# Reading a nanobody interface on a DUF1801 protein

The target is a DUF1801 domain-containing protein from Micrococcales; the sequence may cover just one domain.

Target sequence: MTAADTPAAATPGTVDEYVAGFPDDVRPVLEQVRDALRRALPGAEEKIRYGMPALMFADRYGIHFAGWKKHVGLYPVGELEPDLEVEVAPHRAKKDTLQFFYRDDVPYELIERVARSLAQRHTG

Starting nanobody: QVQLQESGGGLVQAGGSLRLTCALSERDTDDLITGWFRQPPGKEREFVASLFSIVNYTHYTDSVKGRFTISRDNAENTLYLQMNSLKTEDTAVYYCAASDVLELDRARDADYWGQGTQVTVSS

This is the structural model for those sequences.
């Protein structure tokens, strides 16, 4: 099994290994999402959780992203402040899921603001 | 807002099987990490299994690995625990649980709980 959206014969141990397993046209998108999260979450530990990259910024809180055939998913994204929620509405797929389709130009600055908002809500 | 309701518990002989069901009240919640905990008589709630459907992730406590299977039917908005080869030490109240923050390895991680369903395994 070598599909980009599923673990290969071994689960990646690092975010670098995870991203390296994707096609050339997807890999830069994943790196830019990763970079947006890093900017929002300075000092966050990066690790693999649930088979996907996570940036951890509090005891129980992390923001996860995963590459799929047609989109990048961001998890979990709970309820945001009203103005930001309006901006993410086209990307909201489920209760706590945002999806950013490669075809639609991924909005890295919006992702950064989402991650920053989530960090502020959970920092104490 | 997310309400969980378990069913399917009962009395069963060792070696037997049961299937627990957990109905979730809110649609489009298959992006939550969900799972099962159990509370044996006189003990604290302990982790049994968890599922994050988006990436087909499952995790089981060692004592149930190979015997229990967690699954979800998104059309019915229902989480299942198939319990096979039951042992007397599996006797417990079983609880369905979910988390808003993708952490569900310990009871304190759960943000939502069901009311519990009793499973009793006789020797």
């Amino acid at each position: 099994m070598t599909a980009a959206d599923t673990p290969a014969a071994a689960t990646p141990g690092t975010v670098d290994e995870y991203v390296a397993g994707f096609p050339d046209d997807v890999r830069p998108v994943l790196e830019q999402v990763r970079d947006a999260l890093r900017r929002a979450l300075p000092g966050a530990e990066e690790k693999i959780r649930y088979g996907m990259p996570a940036l951890m910024f509090a005891d129980r809180y992390g923001i996860h992203f995963a590459g799929w055939k047609k989109h990048v998913g961001l998890y979990p994204v709970g309820e945001l402040e009203p103005d930001l929620e309006v901006e993410v509405a086209p990307h909201r797929a489920k209760k706590d899921t945002l999806q950013f389709f490669y075809r639609d130009d991924v909005p890295y600055e919006l992702i950064e603001r989402v991650a920053r908002s989530l960090a502020q809500r959970h920092t104490g | 807002q997310v309400q969980l309701q378990e069913s399917g518990g009962g009395l069963v002989q060792a070696g037997g099987s049961l299937r627990l069901t957990c109905a979730l009240s809110e649609r489009d919640t298959d992006d939550l990490i969900t799972g099962w905990f159990r509370q044996p008589p006189g003990k604290e709630r302990e982790f049994v299994a968890s599922l994050f459907s988006i990436v087909n992730y499952t995790h089981y406590t060692d004592s149930v690995k190979g015997r229990f299977t967690i699954s979800r039917d998104n059309a019915e908005n229902t989480l299942y625990l198939q319990m096979n080869s039951l042992k007397t030490e599996d006797t417990a109240v079983y609880y369905c649980a979910a988390s808003d923050v993708l952490e569900l390895d310990r009871a304190r991680d759960a943000d939502y709980w069901g009311q519990g369903t009793q499973v009793t395994v006789s020797s």

The site combines the target's strand residues Arg49, Met52, Tyr61, His64 and Tyr75 with loops bearing Tyr50, Arg60, Trp68, Pro76 and Lys94 to Thr97. Numbering is sequential along each chain, not an antibody scheme. All structures and outcomes here come from computation, with nothing measured.

Substitutions are always in the nanobody. Each candidate is built on and compared with the current lead, initially the starting design.

## 1. Positions 28 and 54

Asp28 in CDR1 makes a backbone hydrogen bond with target Lys95, and Ile54 in CDR2 touches target Tyr75 and Lys94. What follows from changing aspartate 28 to asparagine and isoleucine 54 to leucine?

Prediction: The candidate binds more tightly and becomes the current lead. Asn28 keeps the bond and adds contact with Lys94, while Leu54 retains only Tyr75. The nanobody's Val2 and Leu32 now reach Lys95, which may help, though neither substitution can take sole credit.

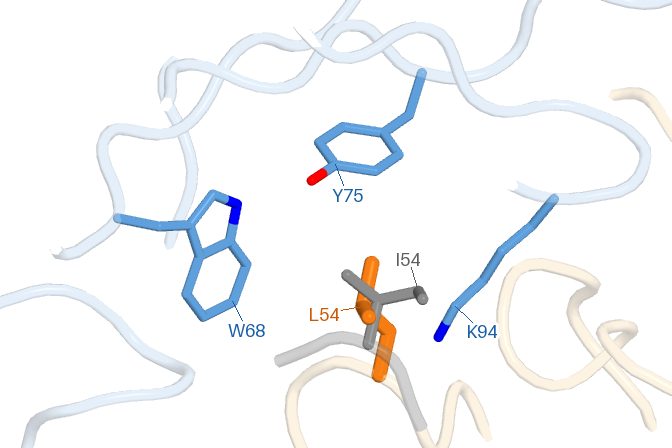
Isoleucine 54 to leucine, with the old side chain gray, the new one orange, and target Trp68, Tyr75 and Lys94 blue. Here and below, any dashes link polar atoms that lie close in one sampled model; the text counts only contacts that most of the models share.

## 2. Positions 100 and 106

In CDR3, Asp100 pairs with target Lys95 but lies near target Asp96, and Arg106 rests against the like-charged target Arg60. What if we reverse both charges, aspartate 100 to arginine and arginine 106 to glutamate?

Prediction: Binding is weaker. Arg100 and Glu106 form salt bridges with Asp96 and Arg60, but Arg100 sits near the positive Lys95. Several CDR1 contacts disappear, perhaps outweighing the new pairs.

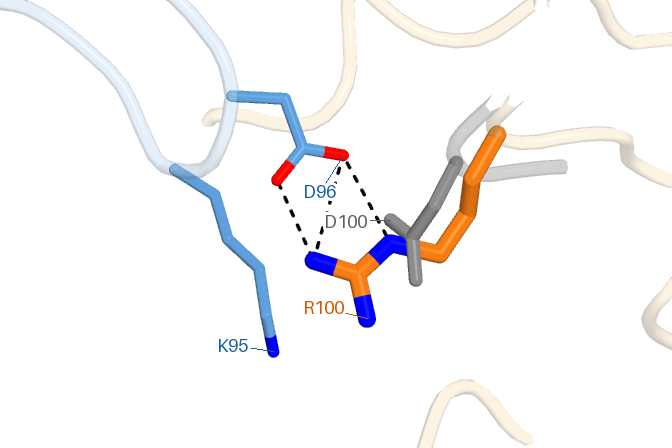
Aspartate 100 to arginine, beside target Lys95 and Asp96.

## 3. Positions 102 and 103

Leu102 nestles against target His64, Tyr75 and Pro76, its backbone bonding to target Arg49 and Tyr50. Glu103 pairs with Arg49 and touches target Arg60. How do leucine 102 to threonine and glutamate 103 to aspartate fare?

Prediction: They are very harmful, leaving no reliable binding pose. Both side chains are shorter, and the more polar threonine probably fills the leucine's hydrophobic niche poorly.

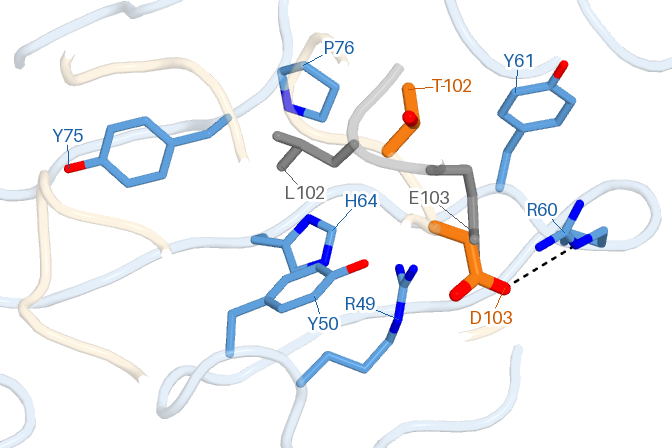
Leucine 102 to threonine and glutamate 103 to aspartate, with target Arg49, Arg60, His64, Tyr75 and Pro76.

## 4. Positions 30 and 106

Asp30 forms a salt bridge with target Lys94, while Arg106 leans on target Arg60. What do aspartate 30 to tryptophan and arginine 106 to aspartate do?

Prediction: This candidate binds far worse. Trp30 touches Lys94 without pairing with its charge, and Asp106 finds no stable partner. Either loss could matter.

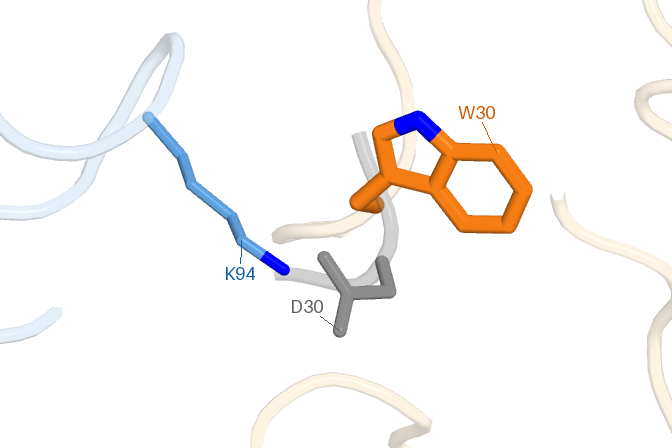
Aspartate 30 to tryptophan, beside target Lys94.

## 5. Positions 29 and 106

Thr29 lies against target Lys95, and Arg106 against target Arg60. What happens with threonine 29 to aspartate and arginine 106 to glutamate?

Prediction: Binding is much weaker. Asp29 only grazes Lys95, Glu106 holds no lasting contact, and the nanobody's Asn28 loses its backbone bond. An acid placed near a base evidently need not pair with it.

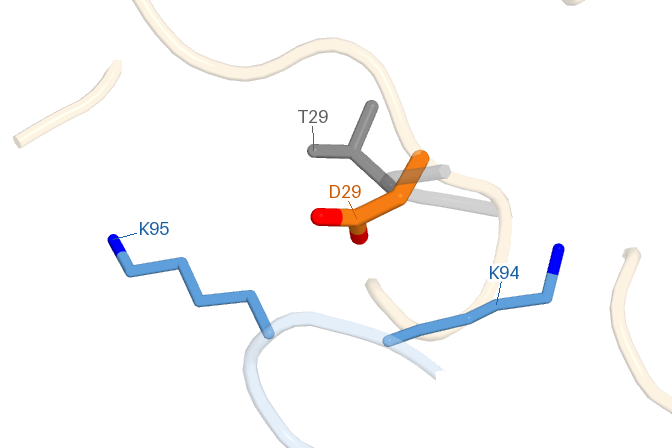
Threonine 29 to aspartate, near target Lys94 and Lys95.

## 6. Positions 101 and 112

Val101 touches target Tyr61, and Tyr112 hydrogen-bonds to target Lys95. Where do valine 101 to leucine and tyrosine 112 to glutamate take us?

Prediction: The pair is strongly harmful. Leu101 keeps Tyr61 and reaches target His122, but Glu112 has no steady contact. Losing the tyrosine's bond may loosen the hold on the lysine loop.

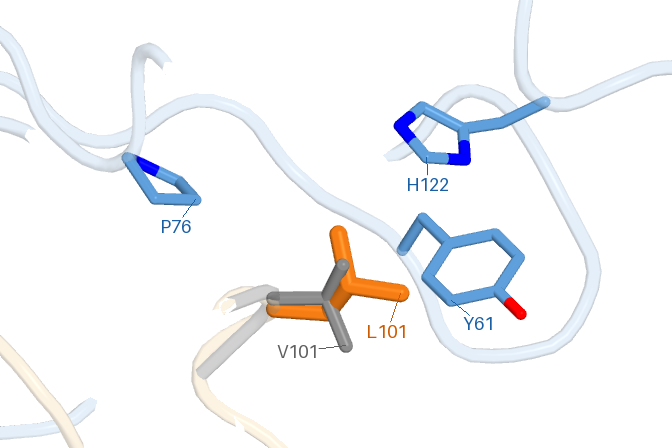
Valine 101 to leucine, with target Tyr61, Pro76 and His122.

## 7. Positions 28, 55 and 100

Asn28 contacts target Lys94 and Lys95, Val55 touches target Tyr50 and Met52, and Asp100 pairs with Lys95. What comes of asparagine 28 to aspartate, valine 55 to threonine and aspartate 100 to arginine?

Prediction: The nanobody binds better, and all three carry forward in the current lead. The pose shifts, leaving Asp28 just brushing Lys94 and Arg100 paired with target Asp96. Thr55 hydrogen-bonds to the Tyr50 backbone and touches target Gly51, Met52 and Trp68. Threonine adds a hydroxyl to a valine-like shape, a plausible advantage. Arg100 also appears in the weaker candidate 2, so its value may depend on context.

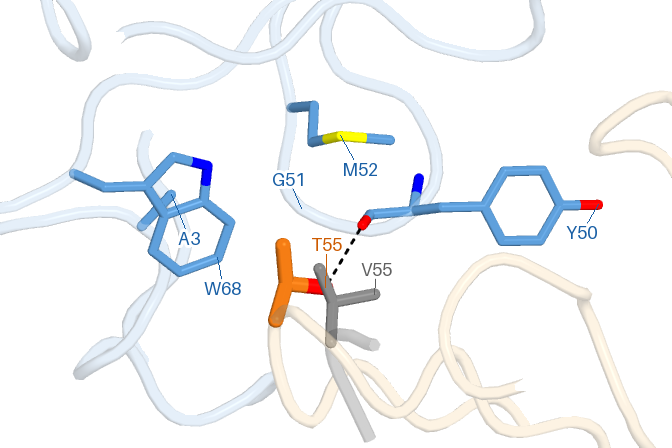
Valine 55 to threonine, with target Tyr50, Gly51, Met52 and Trp68.

## 8. Positions 100 and 103

Arg100 pairs with target Asp96, and Glu103 with target Arg49 and Arg60. What is the effect of arginine 100 to tyrosine and glutamate 103 to isoleucine?

Prediction: The exchange is harmless but no gain, so the current lead stays. Tyr100 lies against target Lys95, and Ile103 against Arg60 and target Tyr61. Nonpolar contact seems able to replace these salt bridges.

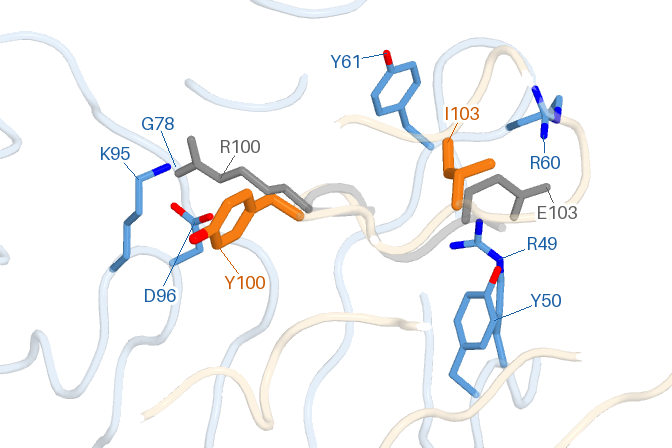
Glutamate 103 to isoleucine and arginine 100 to tyrosine, with target Arg49, Arg60, Tyr61, Lys95 and Asp96.

## 9. Positions 57 and 102

Tyr57 touches target Tyr50, and Leu102 sits against target His64, Tyr75 and Pro76. What about tyrosine 57 to leucine with leucine 102 to tyrosine?

Prediction: The result binds much more weakly. Leu57 keeps Tyr50, and Tyr102 keeps the leucine's partners while adding target Met52. The contacts do not explain the drop, though the larger ring may fit poorly.

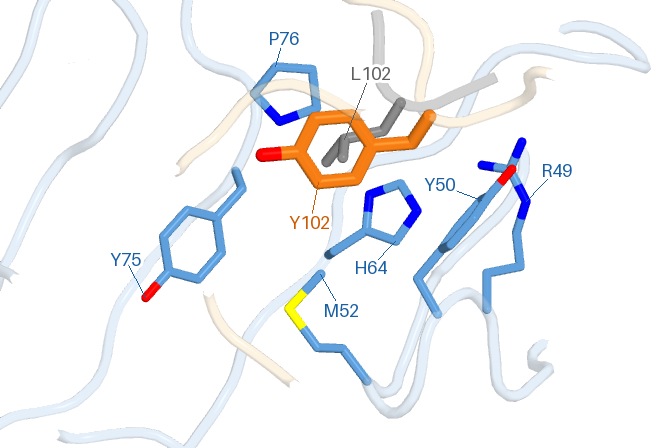
Leucine 102 to tyrosine, with target Met52, His64, Tyr75 and Pro76.

## 10. Positions 33 and 100

Ile33 rests on target Tyr50, and Arg100 pairs with target Asp96. How does the interface take isoleucine 33 to arginine and arginine 100 to lysine?

Prediction: It binds far worse. Arg33 touches and hydrogen-bonds to Tyr50, but Lys100 hardly reaches Asp96, and the nanobody's Leu102 loses its backbone bond to target Arg49. The cost may come from losing these bonds with nothing adequate in return.

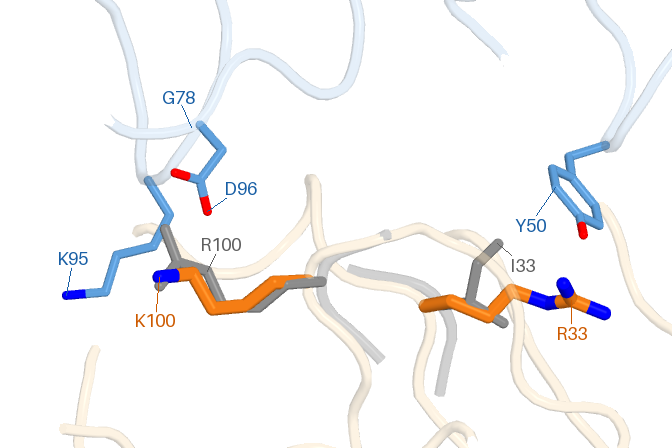
Arginine 100 to lysine and isoleucine 33 to arginine, with target Tyr50, Lys95 and Asp96.

## 11. Positions 102 and 106

Leu102 occupies its niche by target His64, Tyr75 and Pro76, and Arg106 touches target Arg60. What do leucine 102 to tyrosine and arginine 106 to tryptophan bring?

Prediction: Together they are very harmful. The pose moves, Tyr102 keeps only Pro76, and Trp106 merely skims target Tyr50. Every replacement of Leu102 so far accompanies a large loss, suggesting a need for its shape, although none is tested alone.

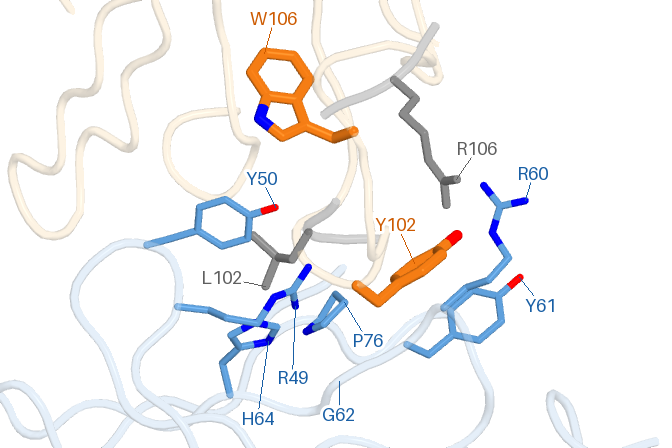
Leucine 102 to tyrosine and arginine 106 to tryptophan, with target Tyr50, Arg60, His64 and Pro76.

## 12. Positions 33, 54 and 101

Ile33 touches target Tyr50, Leu54 target Trp68 and Tyr75, and Val101 target Tyr61. What happens with isoleucine 33 to leucine, leucine 54 to proline and valine 101 to proline?

Prediction: Binding is far weaker. Leu33 keeps Tyr50, but Pro54 loses Trp68 and Pro101 trades Tyr61 for target Pro76. Proline restricts the backbone and may distort these loops.

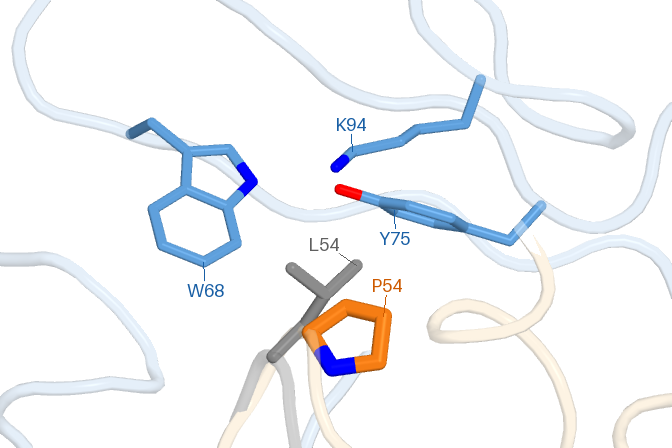
Leucine 54 to proline, with target Trp68, Tyr75 and Lys94.

## 13. Positions 31 and 57

Asp31 touches target Lys94 and hydrogen-bonds to target Thr97, close to target Asp96. Tyr57 lies on target Tyr50. What results from aspartate 31 to glycine and tyrosine 57 to lysine?

Prediction: The candidate binds much worse, with no dependable pose. Glycine removes a hydrogen-bonding side chain, and lysine puts a charge where a ring sat; either could be responsible.

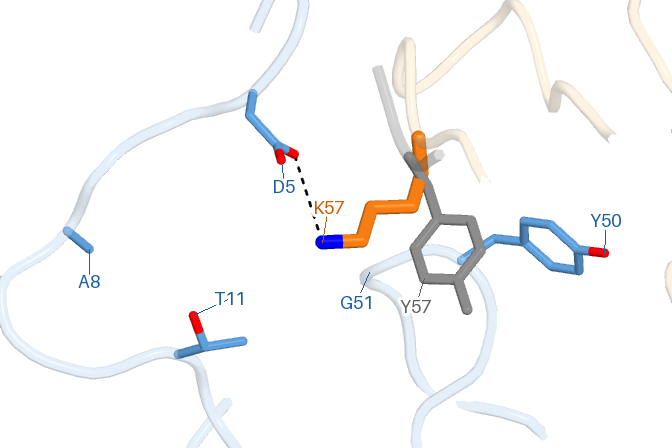
Tyrosine 57 to lysine, near target Tyr50 and Gly51.

## 14. Positions 33 and 55

Ile33 touches target Tyr50, while Thr55 bonds to that residue's backbone and contacts target Gly51, Met52 and Trp68. How do isoleucine 33 to leucine and threonine 55 to alanine compare?

Prediction: They bind more weakly. Leu33 still meets Tyr50, but Ala55 makes only faint contact with Tyr50 and Trp68. The missing hydroxyl and bulk are the likely cause.

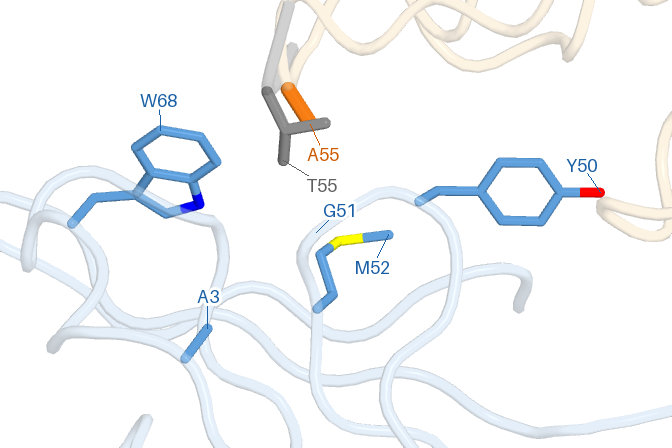
Threonine 55 to alanine, with target Tyr50, Gly51, Met52 and Trp68.

## 15. Positions 30 and 33

Asp30 pairs with target Lys94, and Ile33 touches target Tyr50. What follows from aspartate 30 to glutamate and isoleucine 33 to leucine?

Prediction: The pair is helpful and enters the current lead. Glu30 lies along Lys94 without the salt bridge, and Leu33 keeps Tyr50. The nanobody's Asp28 and Asp31 gain hydrogen bonds to the backbone of target Lys95, suggesting a better-seated CDR1. Leu33's presence here also points to its companions as the trouble in candidates 12 and 14.

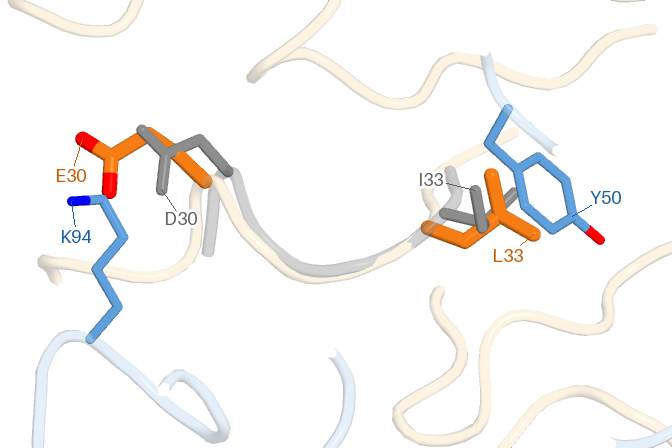
Aspartate 30 to glutamate and isoleucine 33 to leucine, with target Tyr50 and Lys94.

## 16. Positions 57 and 109

Tyr57 touches target Tyr50, and Asp109 pairs with target Arg60. What do tyrosine 57 to isoleucine and aspartate 109 to tryptophan change?

Prediction: Binding is about the same, and neither is kept. Ile57 contacts Tyr50 and target Gly51, while Trp109 rests on Arg60 and target Tyr61. The nanobody's Asp105 picks up a salt bridge to Arg60, perhaps compensating.

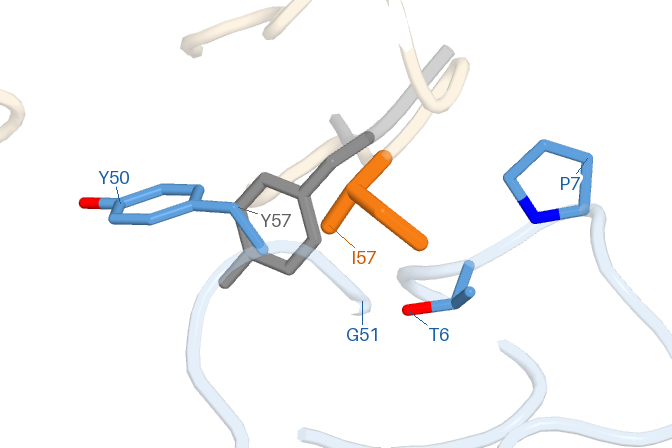
Tyrosine 57 to isoleucine, near target Tyr50 and Gly51.

## What this target wants

Candidate 15 is the best overall, predicted to bind far better than the start, with a confidently modelled interface. It differs by Glu30, Leu33, Leu54, Thr55 and Arg100.

Final nanobody: QVQLQESGGGLVQAGGSLRLTCALSERDTEDLLTGWFRQPPGKEREFVASLFSLTNYTHYTDSVKGRFTISRDNAENTLYLQMNSLKTEDTAVYYCAASRVLELDRARDADYWGQGTQVTVSS

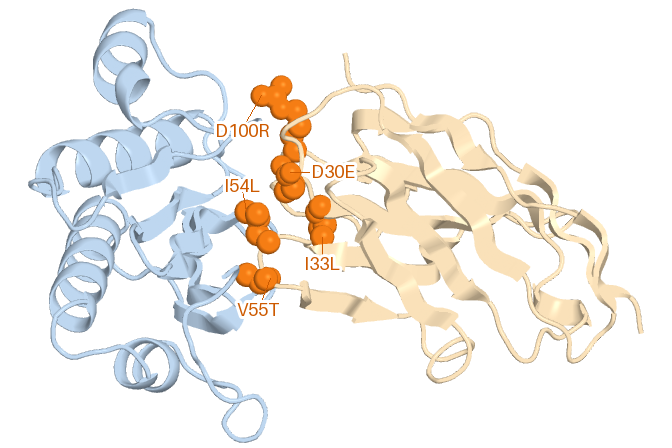
The final complex, target pale blue and nanobody pale orange, with side chains that differ from the start as orange spheres.

The predictions favor leucine at nanobody position 102, against target His64, Tyr75 and Pro76, with its backbone bonded to target Arg49 and Tyr50. They favor hydrophobic side chains at 33, 52 and 57 around Tyr50, leucine at 54 by target Trp68 and Tyr75, and threonine at 55 to bond with the Tyr50 backbone.

At the target's Lys94 to Thr97 loop, they favor an acidic CDR1 rich in hydrogen bonds, with Glu30 and Asp31. Nanobody Arg100 pairs with target Glu79 and Asp96, and Glu103 and Asp109 with target Arg60, but these three positions also accept nonpolar or aromatic residues in the combinations tried.

Since substitutions always come in groups, the warnings are inferences. The predictions argue against replacing Leu102, stripping the side chain from 31 or shrinking 55, putting prolines at 54 and 101, and adding acids merely because a target base is near. They also favor keeping Arg106 despite its like-charged neighbor, as every candidate that replaces it is predicted to bind worse.